The starting design is a helical minibinder of 67 residues that rests its first two helices against a helix and neighbouring loops of an acylphosphatase from Lachnospiraceae. All structures and binding outcomes described here are computed; none has been measured.

Target sequence: MANRKLIRQHMKITGRVQGVGFRYRARYAASNLGVTGWVKNEWDGSVALEAQGTIDQIDQMLKLINQSPYIQITWIDRKEVEISTCDTDFHIR

Starting binder sequence: MLKEVKKFLKMMRDKGASKAELEDFMQDFGGLMDKETRKEFERLNKKYKTGKALADALIKFVEKLMQ

Co-folded model of the target and the binder:
């Protein structure tokens, strides 16, 4: 019941996460789950991921990304942000 | 790893990915590829002028590596 609420999270993801296909796995997962938002490589080696969907959709997206043997997430800093009413797709930035 | 790269390339081709999108894809997987493979990606990128042509060429190259 509570999992039907649309939320948006901004995530800073650290570990072995750049140069290992993270952004393209994120887009694939988002398309399958109906998650909107964007993903971007940061110059400090982290990945910024902004995802809009139910909490279950966002958590499943992270689970799918983490199935890669080449990705090693050591920390995720997550916070809720304002939803976007115009968000229709998931973009690689 | 090559099976996964081929899968993404086919998806990108089927969705009409541009050259720029394919260049970004190759960069995002670059940490998993040896020097010779990266050099061939760069050569194909210079040779093919459209996203479709480049994607087709990249898929053929990856298929060759899988044999």
């Amino acid at each position: 019941m509570a999992n039907r609420k649309l939320i948006r999270q901004h995530m800073k993801i650290t570990g072995r996460v750049q140069g290992v296909g993270f952004r393209y796995r994120a887009r694939y997962a988002a398309s399958n789950l109906g998650v909107t938002g964007w993903v971007k490589n940061e110059w400090d080696g982290s990945v910024a991921l902004e995802a809009q969907g139910t909490i279950d959709q966002i958590d499943q997206m992270l689970k799918l990304i983490n199935q890669s043997p080449y990705i090693q997430i050591t920390w995720i800093d997550r916070k809720e942000v304002e939803i976007s009413t115009c968000d229709t797709d998931f973009h690689i930035r | 790893m090559l099976k996964e790269v081929k899968k993404f390339l086919k998806m990108m081709r089927d969705k009409g990915a541009s050259k720029a999108e394919l260049e970004d894809f190759m960069q995002d997987f670059g940490g998993l590829m040896d020097k010779e493979t990266r050099k061939e990606f760069e050569r194909l990128n210079k040779k093919y002028k459209t996203g479709k042509a480049l994607a087709d060429a990249l898929i053929k190259f990856v298929e060759k590596l899988m044999q």

From binder helix 1, E4 forms a salt bridge with target R25, while F8, M11 and M12 together cover a patch formed by target Y24, R25 and Y28. From binder helix 2, E21, D24 and F25 gather around target Y24, and D24 also pairs with target R23. Binder D28 meets the backbone where the target's loop enters its helix, with binder F29 alongside on target G21. At the margins, binder M1 and L32 lie against target Y70.

Each mutant is made from, and compared with, the best design so far, called the parent. Edits always refer to the binder.

## Mutant 1: G31I

Binder G31, in the loop after helix 2, shares a backbone hydrogen bond with target G19. With isoleucine in its place, the mutant scores above the starting design and becomes the parent.

I31 itself makes no lasting contact with the target. The bond to target G19 passes to binder G30, binder F29 gains contact with target R25, and binder L32 leaves target V20 and Y70. The benefit may come from a less flexible loop that settles its neighbours differently.

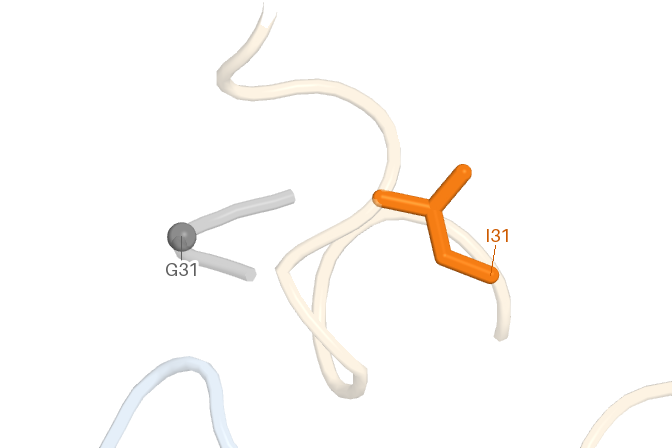
G31I, with the old binder laid onto the new pose, the old side chain gray and the new one orange; target residues, blue in these close-ups, are too distant to appear here. The close-ups each come from a single predicted structure, whose polar contacts are dashed; the discussion ignores those that don't recur across predictions.

## Mutant 2: M1I and G30T

Binder M1 lies against target Y70 and hydrogen-bonds to it through its backbone, while binder G30 bonds to target G19. When they become isoleucine and threonine, the modelled interface deteriorates sharply.

No reliable bound arrangement emerges. Threonine may restrict a loop shape that glycine allows, but its effect cannot be separated from the loss of methionine.

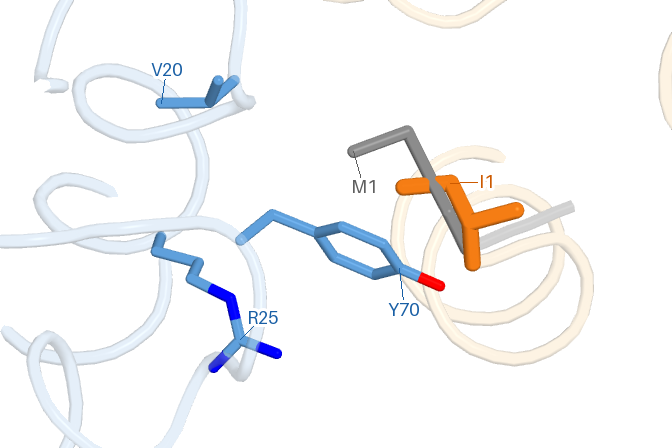
M1I with target V20, R25 and Y70.

## Mutant 3: D24Q

This edit puts a longer, neutral amide in place of the helix 2 aspartate that pairs with target R23 and hydrogen-bonds to target Y24. The mutant scores far below the parent.

Its position on the target is uncertain. Glutamine cannot form the salt bridge, and its extra length may also misplace the hydrogen bond.

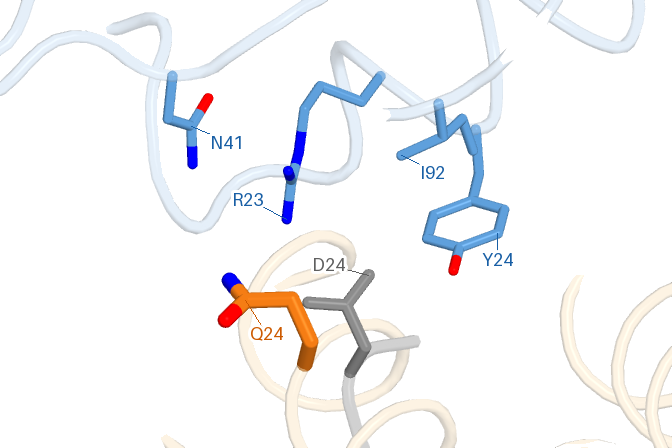
D24Q with target R23, Y24, N41 and I92.

## Mutant 4: F25I and F29D

Two rings on binder helix 2 are replaced: F25, which rests on target Y24, and F29, which covers target G21 and R25. The result is predicted to bind much more weakly.

The binder cannot be placed with confidence. Isoleucine lacks a flat aromatic face, and aspartate brings charge to a packing position, so either edit could be responsible.

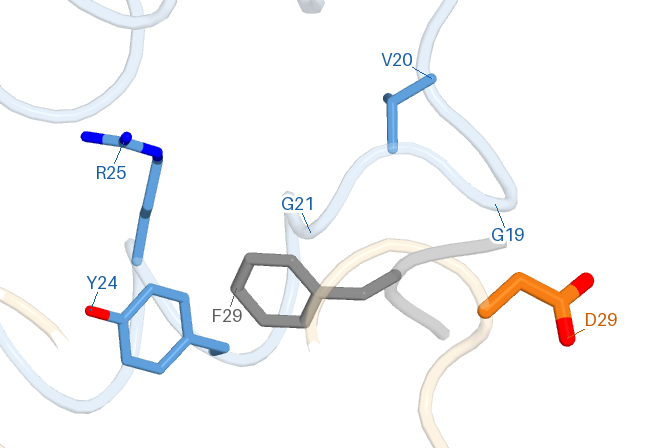
F29D with target G19, V20, G21, Y24 and R25.

## Mutant 5: E4D and F8V

Both edits shorten side chains on binder helix 1, where E4 pairs with target R25 and F8 spans target Y24, R25 and Y28. The modelled interaction gets far weaker.

There is no dependable pose to inspect. Aspartate may fall short of the arginine and valine may leave the tyrosines uncovered, but their contributions are unresolved.

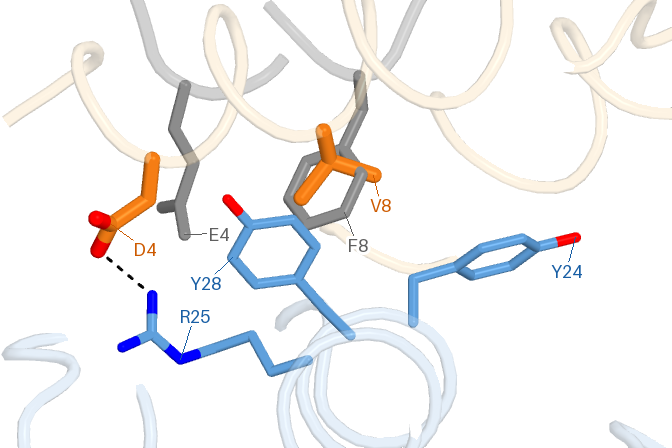
F8V and E4D with target Y24, R25 and Y28.

## Mutant 6: M1V and D28N

Valine replaces the methionine beside target Y70, and asparagine replaces binder D28. That aspartate hydrogen-bonds to the backbone of target V20, G21 and R23, forms a salt bridge with the same arginine, and bonds to target N41. This pair scores far below the parent.

The complex is no longer well defined. Asparagine keeps roughly the shape of aspartate without its charge, which suggests that charge matters here, although M1V may contribute.

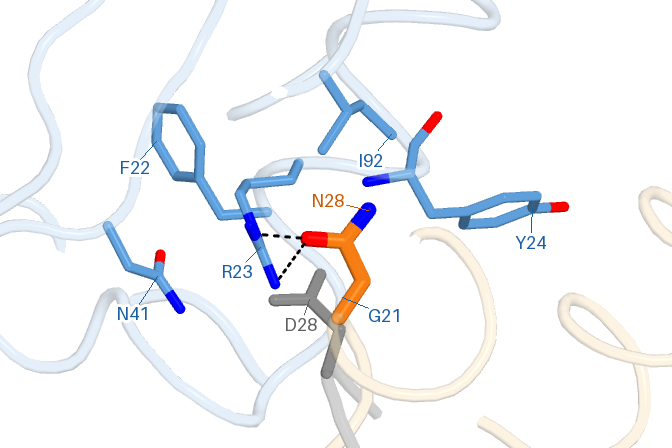
D28N with target G21, F22, R23, Y24, N41 and I92.

## Mutant 7: Q27E and M66E

Glutamate replaces both Q27, which only grazes target G19 from binder helix 2, and M66, which has no persistent target contact from helix 4. The modelled interface improves, and both edits pass into the new parent.

E27 still only brushes target G19, and E66 gains no partner. Elsewhere, binder K7 acquires a hydrogen bond to target Y28. Added negative charge may suit this arginine-rich site, but contacts at the edited positions do not explain the gain, and neither edit can be credited alone.

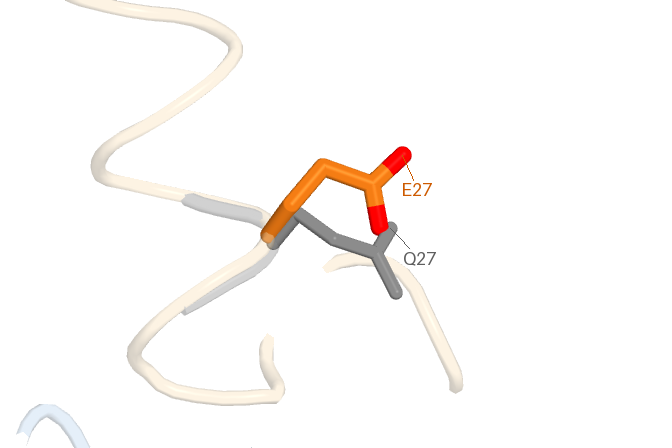
Q27E, with no target residue near enough to be drawn.

## Mutant 8: F25P

Proline takes the place of the binder ring that lies on target Y24. Binding is predicted to be far weaker than for the parent.

No convincing docked structure results. The likely causes are lost aromatic packing and distortion of binder helix 2, since proline cannot donate a helical backbone hydrogen bond.

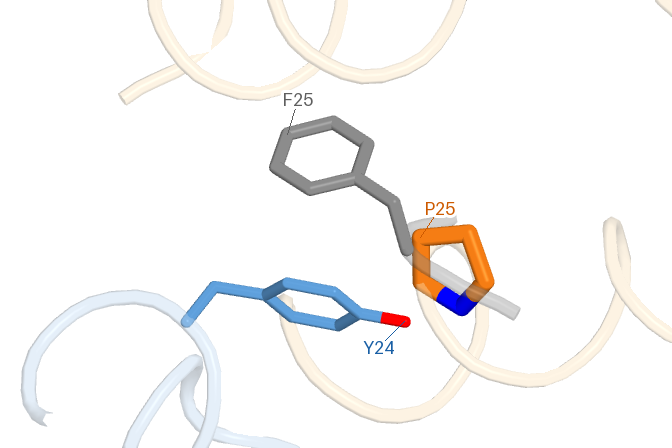
F25P with target Y24.

## Mutant 9: F8K and D24E

Binder F8, which in this parent touches target Y24 and Y28, becomes lysine. Binder D24, the partner of target R23 and Y24, grows by one methylene group. The modelled interface deteriorates severely.

New contacts cannot be assigned reliably. A charged lysine is probably a poor substitute for a ring among tyrosines, and glutamate may carry its carboxylate too far.

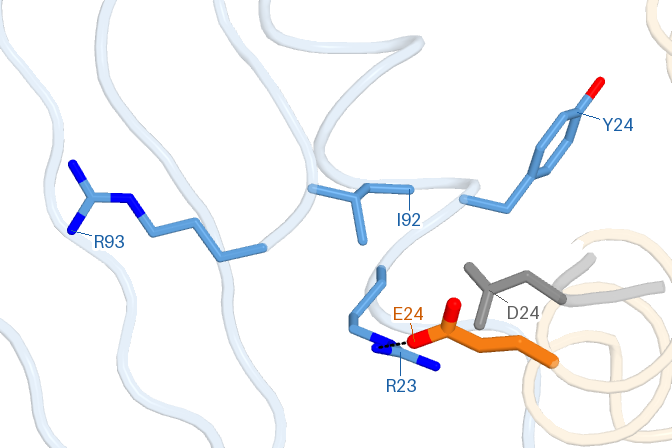
D24E with target R23, Y24, I92 and R93.

## Mutant 10: T37V and F61L

These edits remove a hydroxyl from binder helix 3 and trade a ring for leucine in helix 4. Neither original residue is in sustained contact with the target. The mutant is predicted to bind more tightly and becomes the parent.

The new residues do not engage the target either, and the bond from binder K7 to target Y28 disappears. The contacts thus leave the gain unexplained; one or both edits may adjust the binder's own packing.

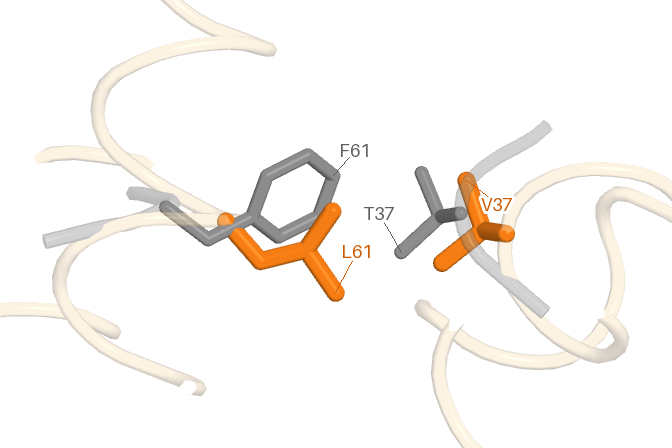
T37V and F61L, with no target residue close enough to show.

## Mutant 11: F25Q

The binder phenylalanine against target Y24 now becomes polar glutamine. The mutant scores far below its parent.

Its binding mode is unresolved. Because glutamine is generally comfortable in helices, the loss of the ring offers a better common explanation for this result and F25P than helix disruption alone.

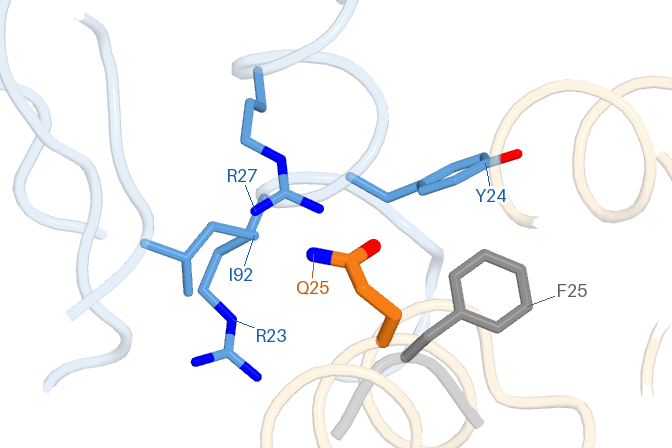
F25Q with target R23, Y24, R27 and I92.

## Mutant 12: F25V and D28K

Valine replaces the ring on target Y24, and lysine reverses the charge of binder D28, whose hydrogen bonds in this parent also reach the backbone of target F22. The modelled interaction becomes much weaker.

No trustworthy placement is found. Target R23 and the backbone amides at the start of the target helix should favor an anion over lysine, though the missing ring could also account for the loss.

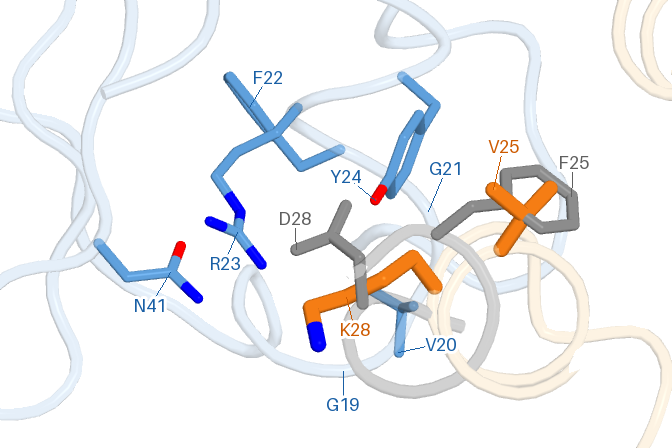
D28K and F25V with target G19 through Y24 and N41.

## Mutant 13: F8I and M11F

On binder helix 1, isoleucine replaces F8, which contacts target Y24, R25 and Y28, and phenylalanine replaces M11, which contacts target Y28. The mutant scores below the parent and is set aside.

I8 reaches only target Y28, while F11 spreads over target R27, Y28 and S31. Binder M1 loses its hydrogen bond to target Y70, and binder D28 loses both its bond to target F22 and its packing against target R23. The new ring's contacts apparently do not make up for these losses.

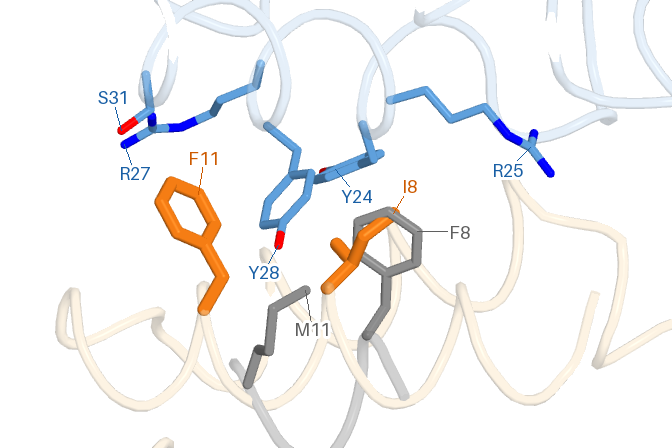
F8I and M11F with target Y24, R25, R27, Y28 and S31.

## Mutant 14: D24E

Here the only edit lengthens the binder acid that engages target R23 and Y24, preserving its charge. Predicted binding weakens greatly.

The binder has no well-supported position on the target. Taken with D24Q, this suggests that negative charge is insufficient and that the site needs the shorter reach of aspartate.

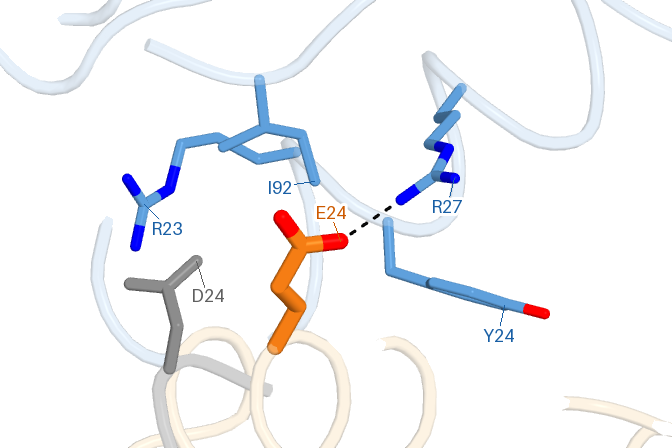
D24E with target R23, Y24, R27 and I92.

## Mutant 15: F29G

This edit removes the side chain that binder helix 2 lays across target G21 and R25. The modelled interface deteriorates drastically.

How the two chains would meet is unclear. Target G21 has no side chain, leaving room that a large ring probably fills well. Glycine offers no such cover and may also loosen the binder's helix.

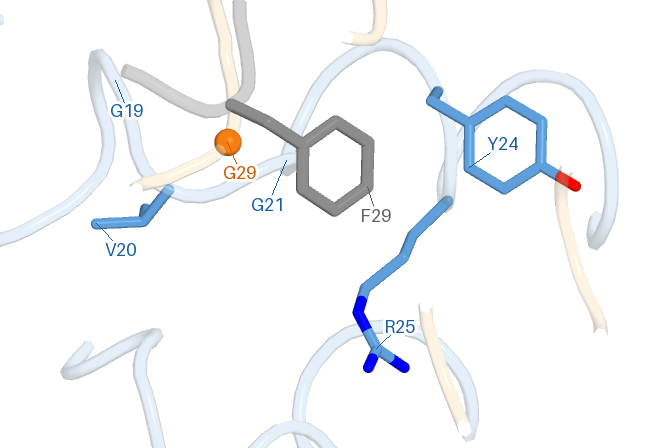
F29G with target G19, V20, G21, Y24 and R25.

## Mutant 16: D24E and D28H

Both binder aspartates that form salt bridges with target R23 change, one to glutamate and the other to histidine. The combination scores far below the parent.

The pose is too uncertain to interpret. Bulky, mostly neutral histidine seems ill suited to the target's backbone amides, but D24E causes a large loss by itself, so little can be concluded about D28H.

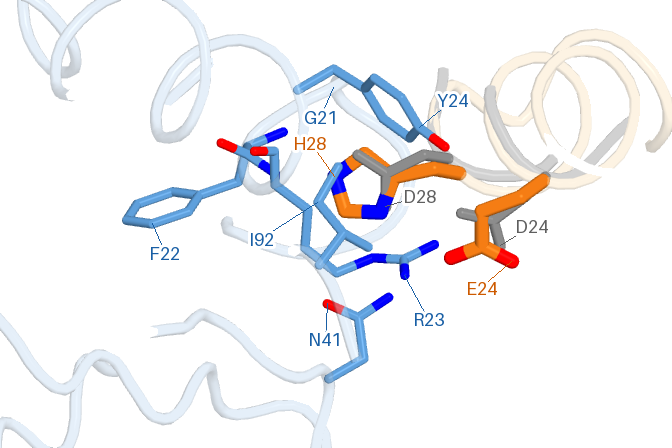
D28H and D24E, with the mutant laid onto the parent's pose, beside target G21 through Y24, N41 and I92.

## Mutant 17: D28E and G30P

Binder D28, held against the start of the target helix, becomes glutamate, and binder G30, in only glancing contact with target G19, becomes proline. The modelled interaction weakens steeply.

No clear bound geometry remains. The longer acid may not fit the hydrogen-bond network, or proline may force the binder's loop into an unsuitable shape; both could apply.

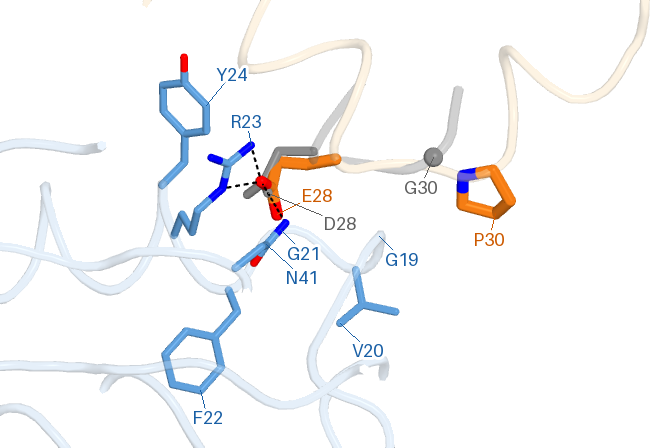
D28E and G30P with target G19 through Y24 and N41.

## Mutant 18: F8I

Isoleucine again replaces the binder ring spanning target Y24, R25 and Y28, this time with binder M11 retained. The mutant is predicted to bind far more weakly than the parent.

It yields no credible pose, which supports the need for a broad ring here. Mutant 13 differs only by M11F and loses less, so a ring at binder position 11 appears to compensate in part when F8 is absent.

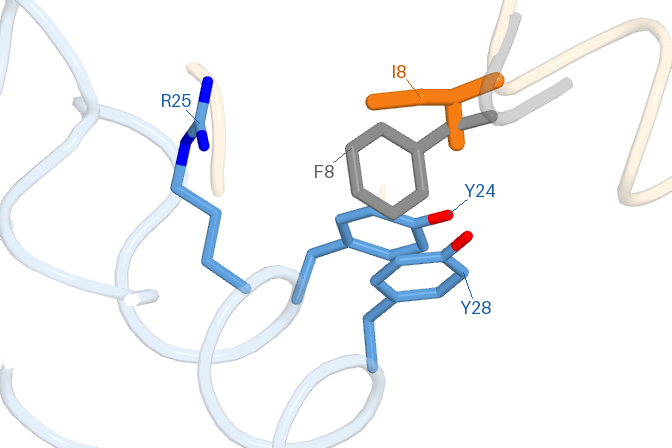
F8I with target Y24, R25 and Y28.

## The best design and what the target favors

The best design overall is mutant 10, which carries Q27E, G31I, T37V, F61L and M66E. It scores far above the starting design, and its interface is predicted with confidence.

Final binder sequence: MLKEVKKFLKMMRDKGASKAELEDFMEDFGILMDKEVRKEFERLNKKYKTGKALADALIKLVEKLEQ

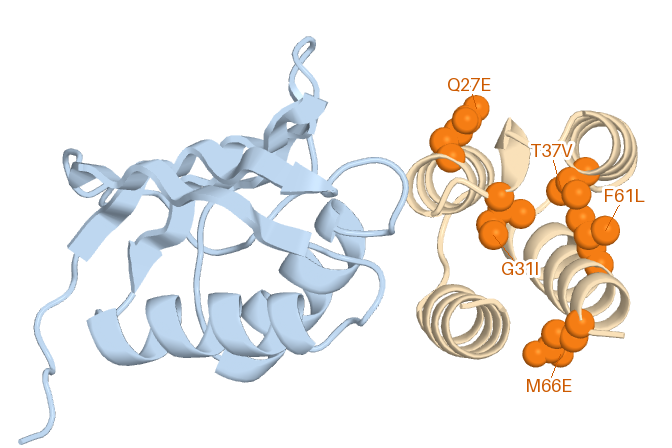
The whole final complex, with the target pale blue, the binder pale orange and the side chains that differ from the start as orange spheres.

The predictions favor a binder that offers this target short acids flanked by aromatic rings. Aspartate at binder position 24 engages target R23 and Y24, and neither glutamate nor glutamine substitutes for it. Aspartate at binder position 28 ties together target R23, N41 and the backbone from V20 to R23. Every mutant that replaces it scores far lower, although each also carries a second edit.

Phenylalanine is favored at binder position 8 against target Y24, R25 and Y28, at position 25 against target Y24, and at position 29 against target G21 and R25, with single edits supporting all three. Binder M1, E4 and M11 add contacts to target Y70, R25 and Y28 respectively, but their individual requirements are less certain.

The predictions argue against lengthening, neutralizing or reversing the two aspartates, and against exchanging the three rings for smaller, polar or helix-breaking residues. They favor keeping this core intact and seeking gains at its edge or in the supporting helices, at positions whose side chains have little or no contact with the target.